The target is a bacterial DUF1905 domain-containing protein: MDPDQEYSFKAELWRSGAAQASWYFLTVPLEISQQIRFMAGKTRGFGSIRVRATVRKSRWNTSLFPDKASGCYFLPVKADVRRAQAIREGDSVSVDLKIG

The starting binder is a nanobody of 123 residues: EVQLVESGGGVVQPGGSLRLSCAASGFTVGDSDMYWYRQAAGIERELIAAITFDGYIQYVDSVKGRFTISRDNSENTMYLQMNSLRAEDTGLYYCARGNFGSGPLGLAGDLIWGQGTLVTVSS

Modelled complex:
Amino acid sequence: MDPDQEYSFKAELWRSGAAQASWYFLTVPLEISQQIRFMAGKTRGFGSIRVRATVRKSRWNTSLFPDKASGCYFLPVKADVRRAQAIREGDSVSVDLKIG
Amino acid sequence: EVQLVESGGGVVQPGGSLRLSCAASGFTVGDSDMYWYRQAAGIERELIAAITFDGYIQYVDSVKGRFTISRDNSENTMYLQMNSLRAEDTGLYYCARGNFGSGPLGLAGDLIWGQGTLVTVSS
Repeated sequence: MDPDQEYSFKAELWRSGAAQASWYFLTVPLEISQQIRFMAGKTRGFGSIRVRATVRKSRWNTSLFPDKASGCYFLPVKADVRRAQAIREGDSVSVDLKIG
Repeated sequence: EVQLVESGGGVVQPGGSLRLSCAASGFTVGDSDMYWYRQAAGIERELIAAITFDGYIQYVDSVKGRFTISRDNSENTMYLQMNSLRAEDTGLYYCARGNFGSGPLGLAGDLIWGQGTLVTVSS
């Protein structure tokens, strides 16, 4: 039985780049990233994966971005979510992902 | 044979608008994650906008509400509409195509880049 692709994990919020134009990410653990990539199959070009993310009381649609160096996906966490759930750089949060 | 060519940069007064184009060849824009970056003098390139192959769009906070990323698959071109321009928007603007395994950070060095188009916001 192949259930809906749902994953849960805990990750630390980190900030990319310089102060004024920062993106905030949660790293999807490698084992989960490998499972997601395997289930997605091969894709020519850039292989982002559409997801619905849930962190605490916030639920939103976004895309996972692959990172070749780590083999992991990065989940962007927009400012609205960070403000609503009071999460800051360095915080460890639980994440539920639903693929699709 | 993959190429990206940016155009539409120029000199504009504060509060003005410009529309940047990123014409692609050797691949289909609609099948790729595409990015706009900018580089101010003496600063590393910074990601400012992204559009995923399946149409999700994200912006950094400093441009949100002022810039609009879009694409026209029939013209194989991505656009950046820049409104309410400010002096701090001055810089060289690049489009980029994601490669499999490239993150929005560019850490792996795998992005495919254009040559850049200069935007100068001055009175």

The site lies across several target strands, which present aromatic W23 and F65, polar S63 and T62, and positively charged R50. Target F46, S48 and K68 sit in neighbouring helical and loop segments. The nanobody meets this surface with its three CDR loops and part of its framework. Numbering runs sequentially along each chain and follows no antibody scheme.

All structures and binding outcomes here are computed estimates, and none has been measured. Each mutant changes one binder residue in the working design, meaning the best design so far.

## Mutant 1: D33V

D33, in CDR1, rests against target F46 and hydrogen bonds to the side chain and backbone of target S48. How does D33V compare with the working design?

Result: It is predicted to bind far worse, with no reliable bound structure. Valine's side chain cannot hydrogen bond, which probably costs the link to target S48.

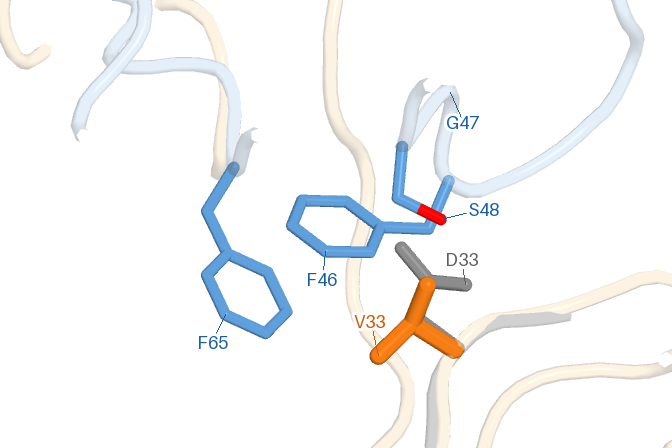
D33V is overlaid on the earlier pose, with the old side chain gray, the new one orange, and target F46, G47, S48 and F65 blue. In every panel, a dashed line is a polar contact in that particular model; only those that persist from model to model count as bonds in the text.

## Mutant 2: S102K

S102, in CDR3, only grazes target F46, P66 and K68. True or false: S102K binds about as well as the working design?

Result: False. Predicted binding is far worse, and the pose is uncertain. A long, positive lysine may crowd the loop or repel target K68.

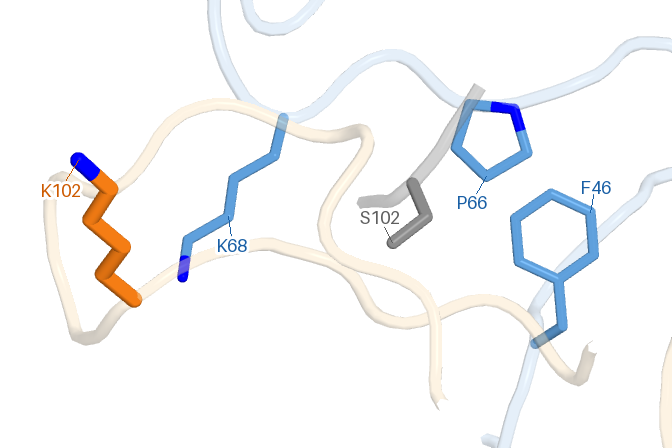
S102K is overlaid on the earlier pose near target F46, P66 and K68.

## Mutant 3: D110N

D110, also in CDR3, makes slight contact with target K68. Would D110N loosen the binder's grip?

Result: Yes, the modelled grip loosens greatly, and no clear pose emerges. Asparagine keeps the size but removes the charge, so attraction to target K68 may matter more than the slight contact suggests.

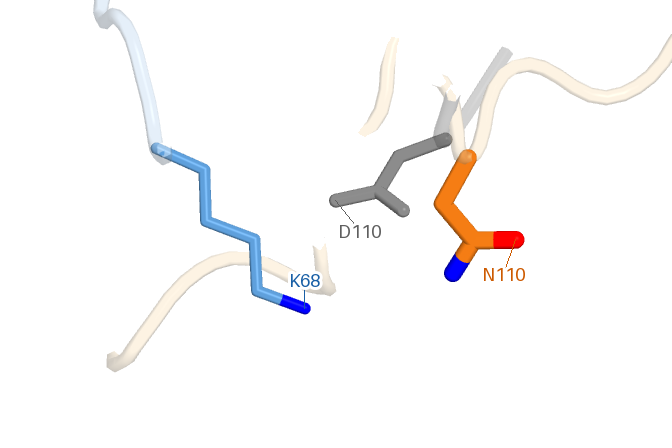
D110N is placed on the earlier pose beside target K68.

## Mutant 4: Y56G

Y56, in CDR2, lies against target R50, N61 and T62 and hydrogen bonds to that arginine. How does binding compare after Y56G?

Result: It is predicted to be far worse, with no dependable pose. Removing the side chain probably leaves a gap and makes the loop floppier.

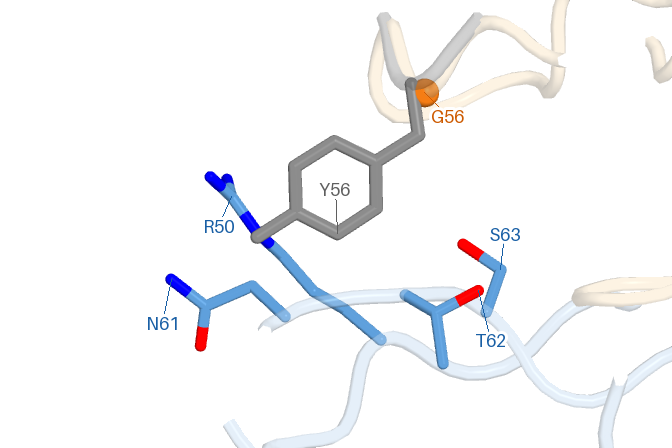
Y56G is overlaid on the earlier pose with target R50, N61, T62 and S63.

## Mutant 5: Y56L

Y56L replaces the same tyrosine, against target R50, N61 and T62, with leucine. Is it true that this mutant and the working design bind about equally?

Result: No, the mutant is predicted to bind better and becomes the working design. L56 keeps contact with target R50 and T62 without the hydrogen bond. Taken with glycine, this suggests that the position needs nonpolar bulk, and that leucine fits better than a ring.

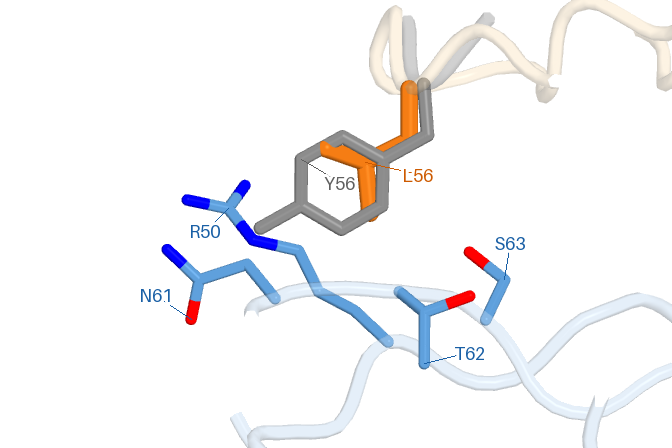
Y56L is shown with target R50, N61, T62 and S63.

## Mutant 6: D54E

D54, in CDR2, forms a salt bridge with target R50 in the working design. Would D54E weaken the hold?

Result: Yes, the expected hold is far weaker, and the binder cannot be placed reliably. The charge is unchanged, so glutamate's extra methylene probably puts it in the wrong place.

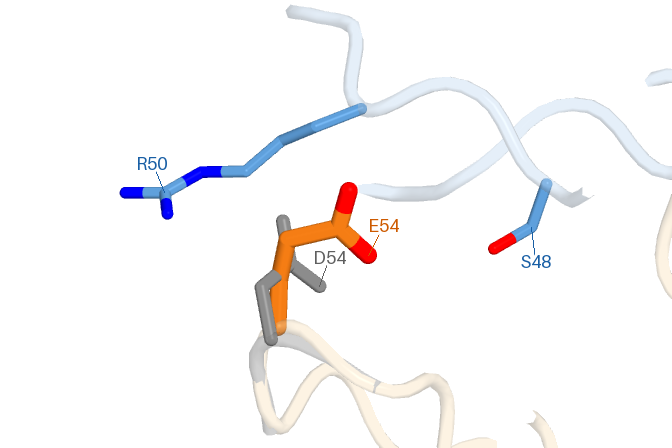
D54E is laid over the earlier pose beside target S48 and R50.

## Mutant 7: D33K

Back in CDR1, D33 still hydrogen bonds to target S48. How does D33K compare with the working design?

Result: Computed binding is far worse, with no settled pose. Lysine cannot accept hydrogen bonds as aspartate does, and its length and reversed charge may add to the mismatch.

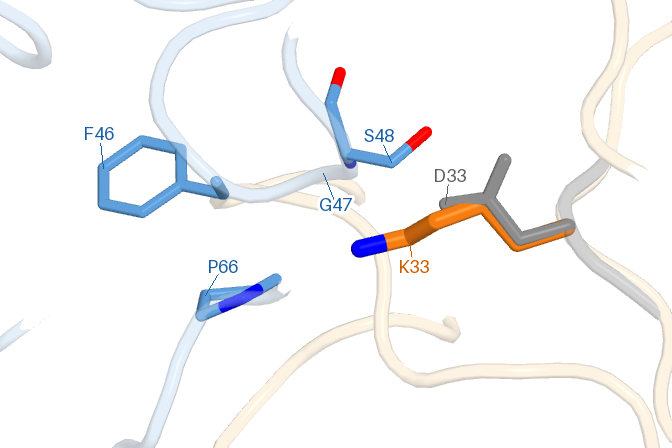
D33K is overlaid on the earlier pose with target F46, G47, S48 and P66.

## Mutant 8: F53L

F53, in CDR2, just brushes target S48. True or false: F53L leaves binding about the same?

Result: True, as predicted binding is comparable, and the working design keeps F53. L53 lightly touches target R44 and S48, while binder D33 gains contact with target S48 and binder D54 forms a salt bridge with target R44. These additions bring no clear benefit, and the aromatic ring seems dispensable.

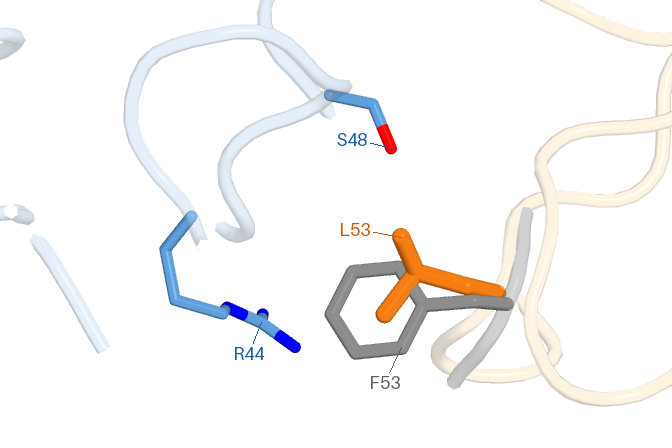
F53L is shown beside target R44 and S48.

## Mutant 9: T52Y

T52, in CDR2, sits against target F65. Would T52Y cost the binder its grip?

Result: The predicted grip is much looser, and no trustworthy pose remains. Tyrosine is probably too large for the space that threonine fills.

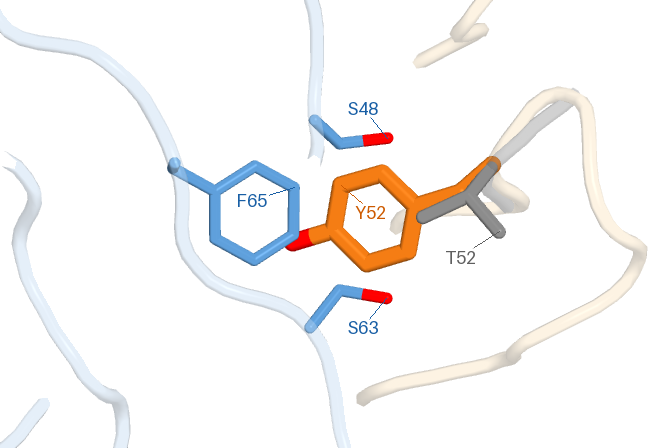
T52Y is placed on the earlier pose with target S48, S63 and F65.

## Mutant 10: N99P

N99, in CDR3, has only glancing contact with target F46. How does the binder fare after N99P?

Result: It is predicted to bind far worse, with its position unresolved. Proline restricts the backbone and removes an amide hydrogen, which may distort CDR3.

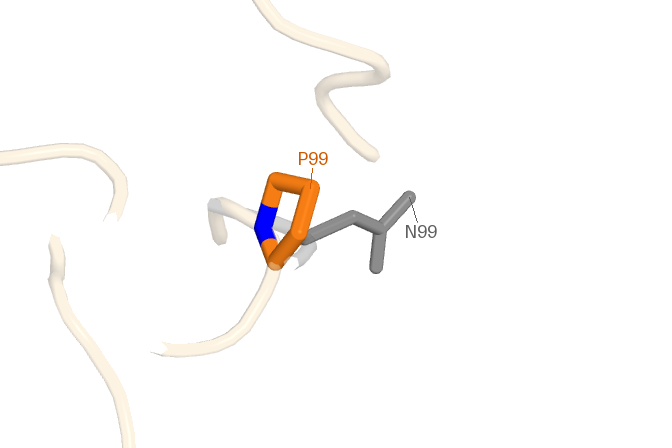
N99P is overlaid on the earlier pose, with no target residue close enough to draw.

## Mutant 11: F100D

F100, in CDR3, leans on target F46. True or false: F100D and the working design bind about equally?

Result: False. The mutant is predicted to bind better, and F100D is carried forward with Y56L. D100 hardly touches target F46, while binder D54 gains packing against target R50. The contacts do not fully explain the gain, though a negative charge may suit a site bearing several positive residues.

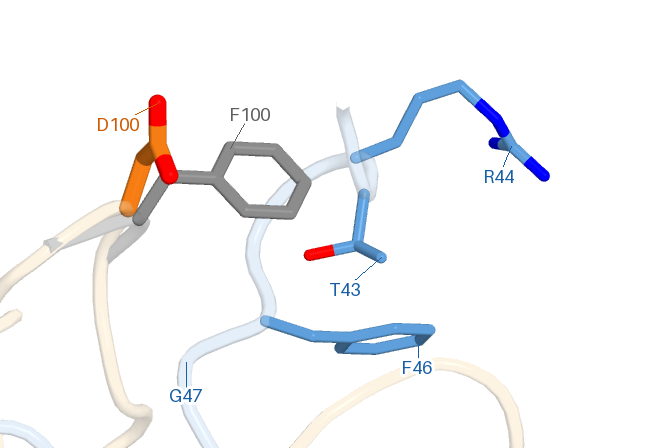
F100D is shown with target T43, R44, F46 and G47.

## Mutant 12: S32E

S32, in CDR1, now rests on target F46. Would S32E loosen the grip?

Result: Yes, the modelled grip loosens. E32 finds no steady partner, and binder D54 loses its packing against target R50. Binder D100 and G101 gain hydrogen bonds to the backbone of target F46, and binder L105 gains contact with target S16, but these apparently do not compensate. Glutamate may be too long for serine's spot.

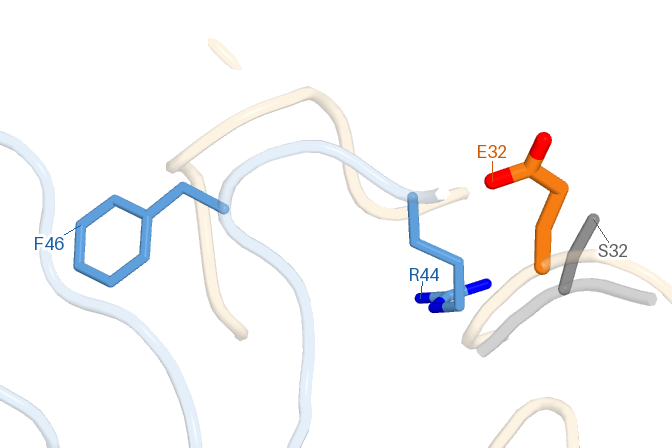
S32E is shown near target R44 and F46.

## Mutant 13: D100T

D100, in CDR3, only skims target F46. How does D100T compare with the working design?

Result: It is predicted to bind far worse. T100 grazes target F46 and K68. Binder E46, D61 and L105 gain contacts with target A18, A79 and S16, respectively, while binder D54 loses its packing against target R50. The drop fits the idea that negative charge helps at position 100, and shows that added contacts need not improve a design.

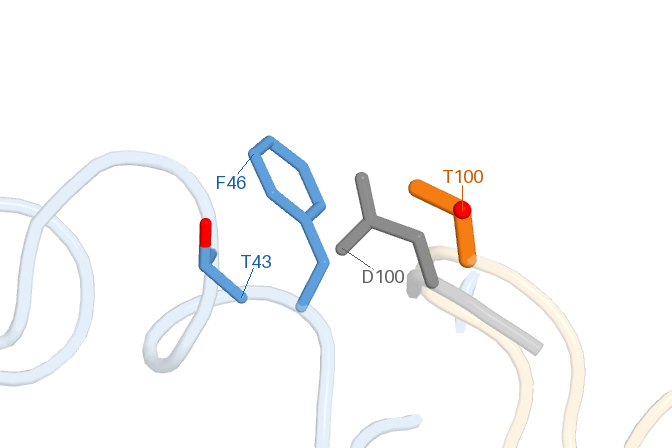
D100T is shown near target T43 and F46.

## Mutant 14: D33F

D33F puts an aromatic ring where the CDR1 aspartate hydrogen bonds to target S48. Is it true that binding stays about equal?

Result: No, computed binding is far worse, without a convincing pose. Like valine and lysine, phenylalanine cannot accept those hydrogen bonds, which is the likely common cause.

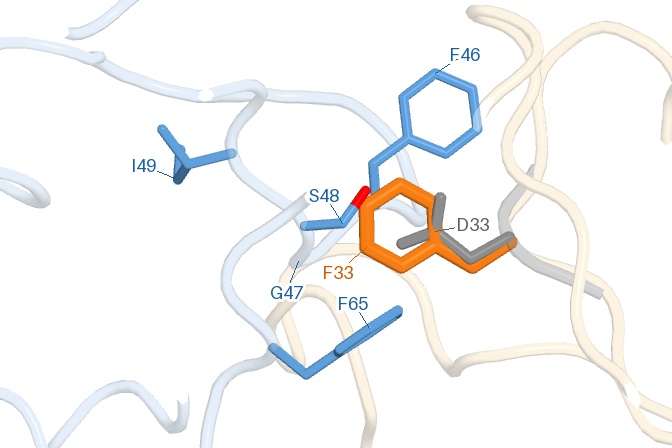
D33F is laid over the earlier pose with target F46, G47, S48, I49 and F65.

## Mutant 15: G98L

G98, near the start of CDR3, has no consistent contact with the target. Would G98L weaken the hold?

Result: Yes, the expected hold is far weaker, and the pose is unreliable. Direct contacts offer no explanation. The loop may need glycine's flexibility or small size to take its shape.

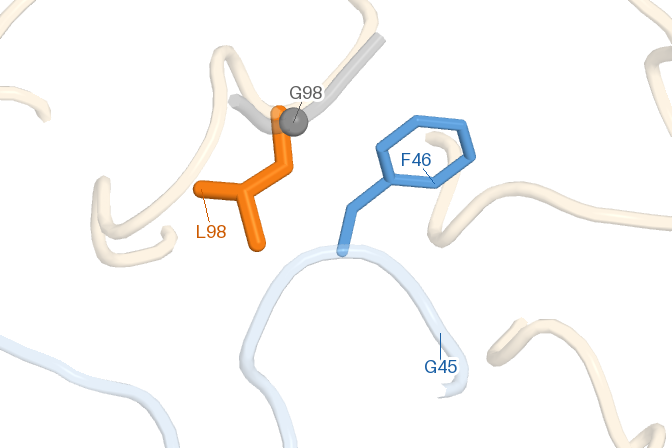
G98L is shown with target G45 and F46.

## Mutant 16: Q58L

Q58, in CDR2, lies against target W23 and P76 and hydrogen bonds to target T62. How does binding compare after Q58L?

Result: It is predicted to be far better, and Q58L joins the working design. L58 nestles against target W23 and F65, an aromatic patch that probably suits a nonpolar side chain better than an amide. Binder T52 and L56 gain contacts with target S48 and S63, respectively, and binder G101 gains a backbone hydrogen bond with target F46. Packing is lost between binder S32 and target F46, and between binder D54 and target R50.

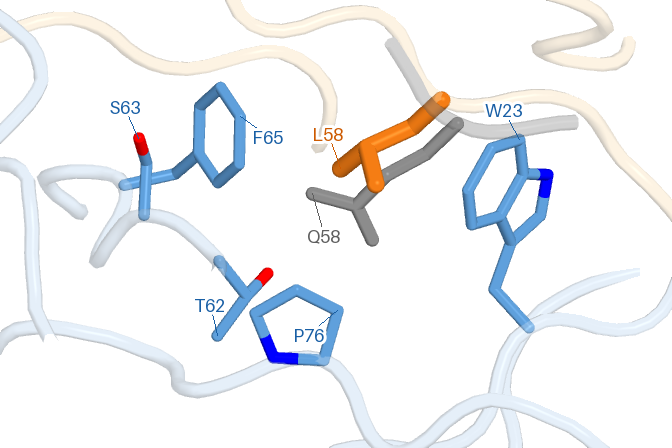
Q58L is shown with target W23, T62, S63, F65 and P76.

## Mutant 17: D33V

In the updated working design, CDR1's D33 both presses against target S48 and hydrogen bonds to it. True or false: in this background, D33V binds about as well as the working design?

Result: False. Predicted binding is again far worse, with no reliable pose. The gains elsewhere apparently cannot replace the aspartate's hydrogen bonds, so D33 stays.

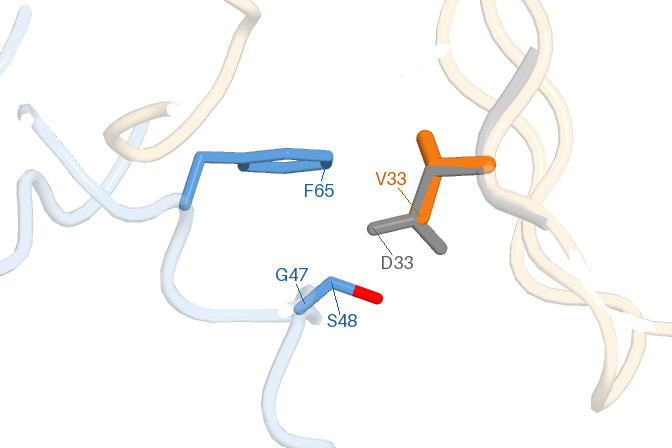
D33V is overlaid on the earlier pose with target G47, S48 and F65.

## The best design

The top-ranked design carries Y56L, Q58L and F100D. Its interface is modelled with confidence, and it is predicted to bind far better than the start.

Its sequence is: EVQLVESGGGVVQPGGSLRLSCAASGFTVGDSDMYWYRQAAGIERELIAAITFDGLILYVDSVKGRFTISRDNSENTMYLQMNSLRAEDTGLYYCARGNDGSGPLGLAGDLIWGQGTLVTVSS

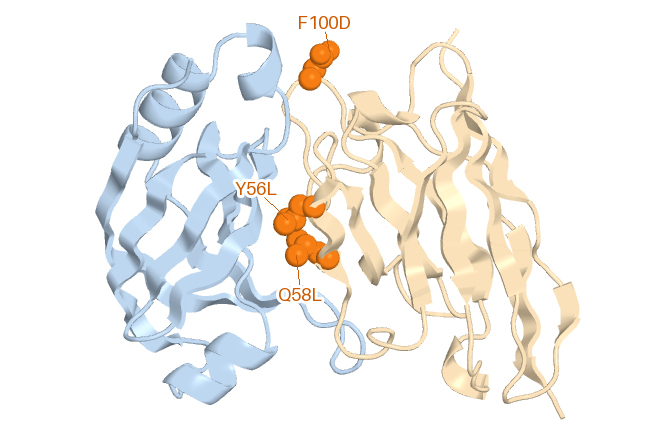
The whole complex shows the target in pale blue, the binder in pale orange, and the side chains changed by Y56L, Q58L and F100D as orange spheres.

## What this target wants

The predictions favor a nonpolar core over target W23 and F65. Leucine at binder position 58 touches both rings, and leucine at 56 covers target R50, T62 and S63. Binder L47 and V60 also contact target W23, binder Y35 and P104 contact target F65, and binder L105 meets target W14, F25 and F74, although no mutant tests these supporting positions.

Around that core, the predictions favor well-placed aspartates: binder D33 to hydrogen bond with target S48, and binder D54 to pair with target R50. Aspartate is also preferred at binder positions 100 and 110, possibly for its charge. Position 53 is more forgiving, taking phenylalanine or leucine.

They also favor compact residues at binder positions 32, 52, 98 and 102, and a CDR3 shaped so that its G101 and G103 can hydrogen bond to the target backbone. The changes to avoid are adding bulk at those compact positions, putting proline at 99, stripping the side chain from 56, and replacing any of those aspartates, even with a close relative such as glutamate at 54 or asparagine at 110.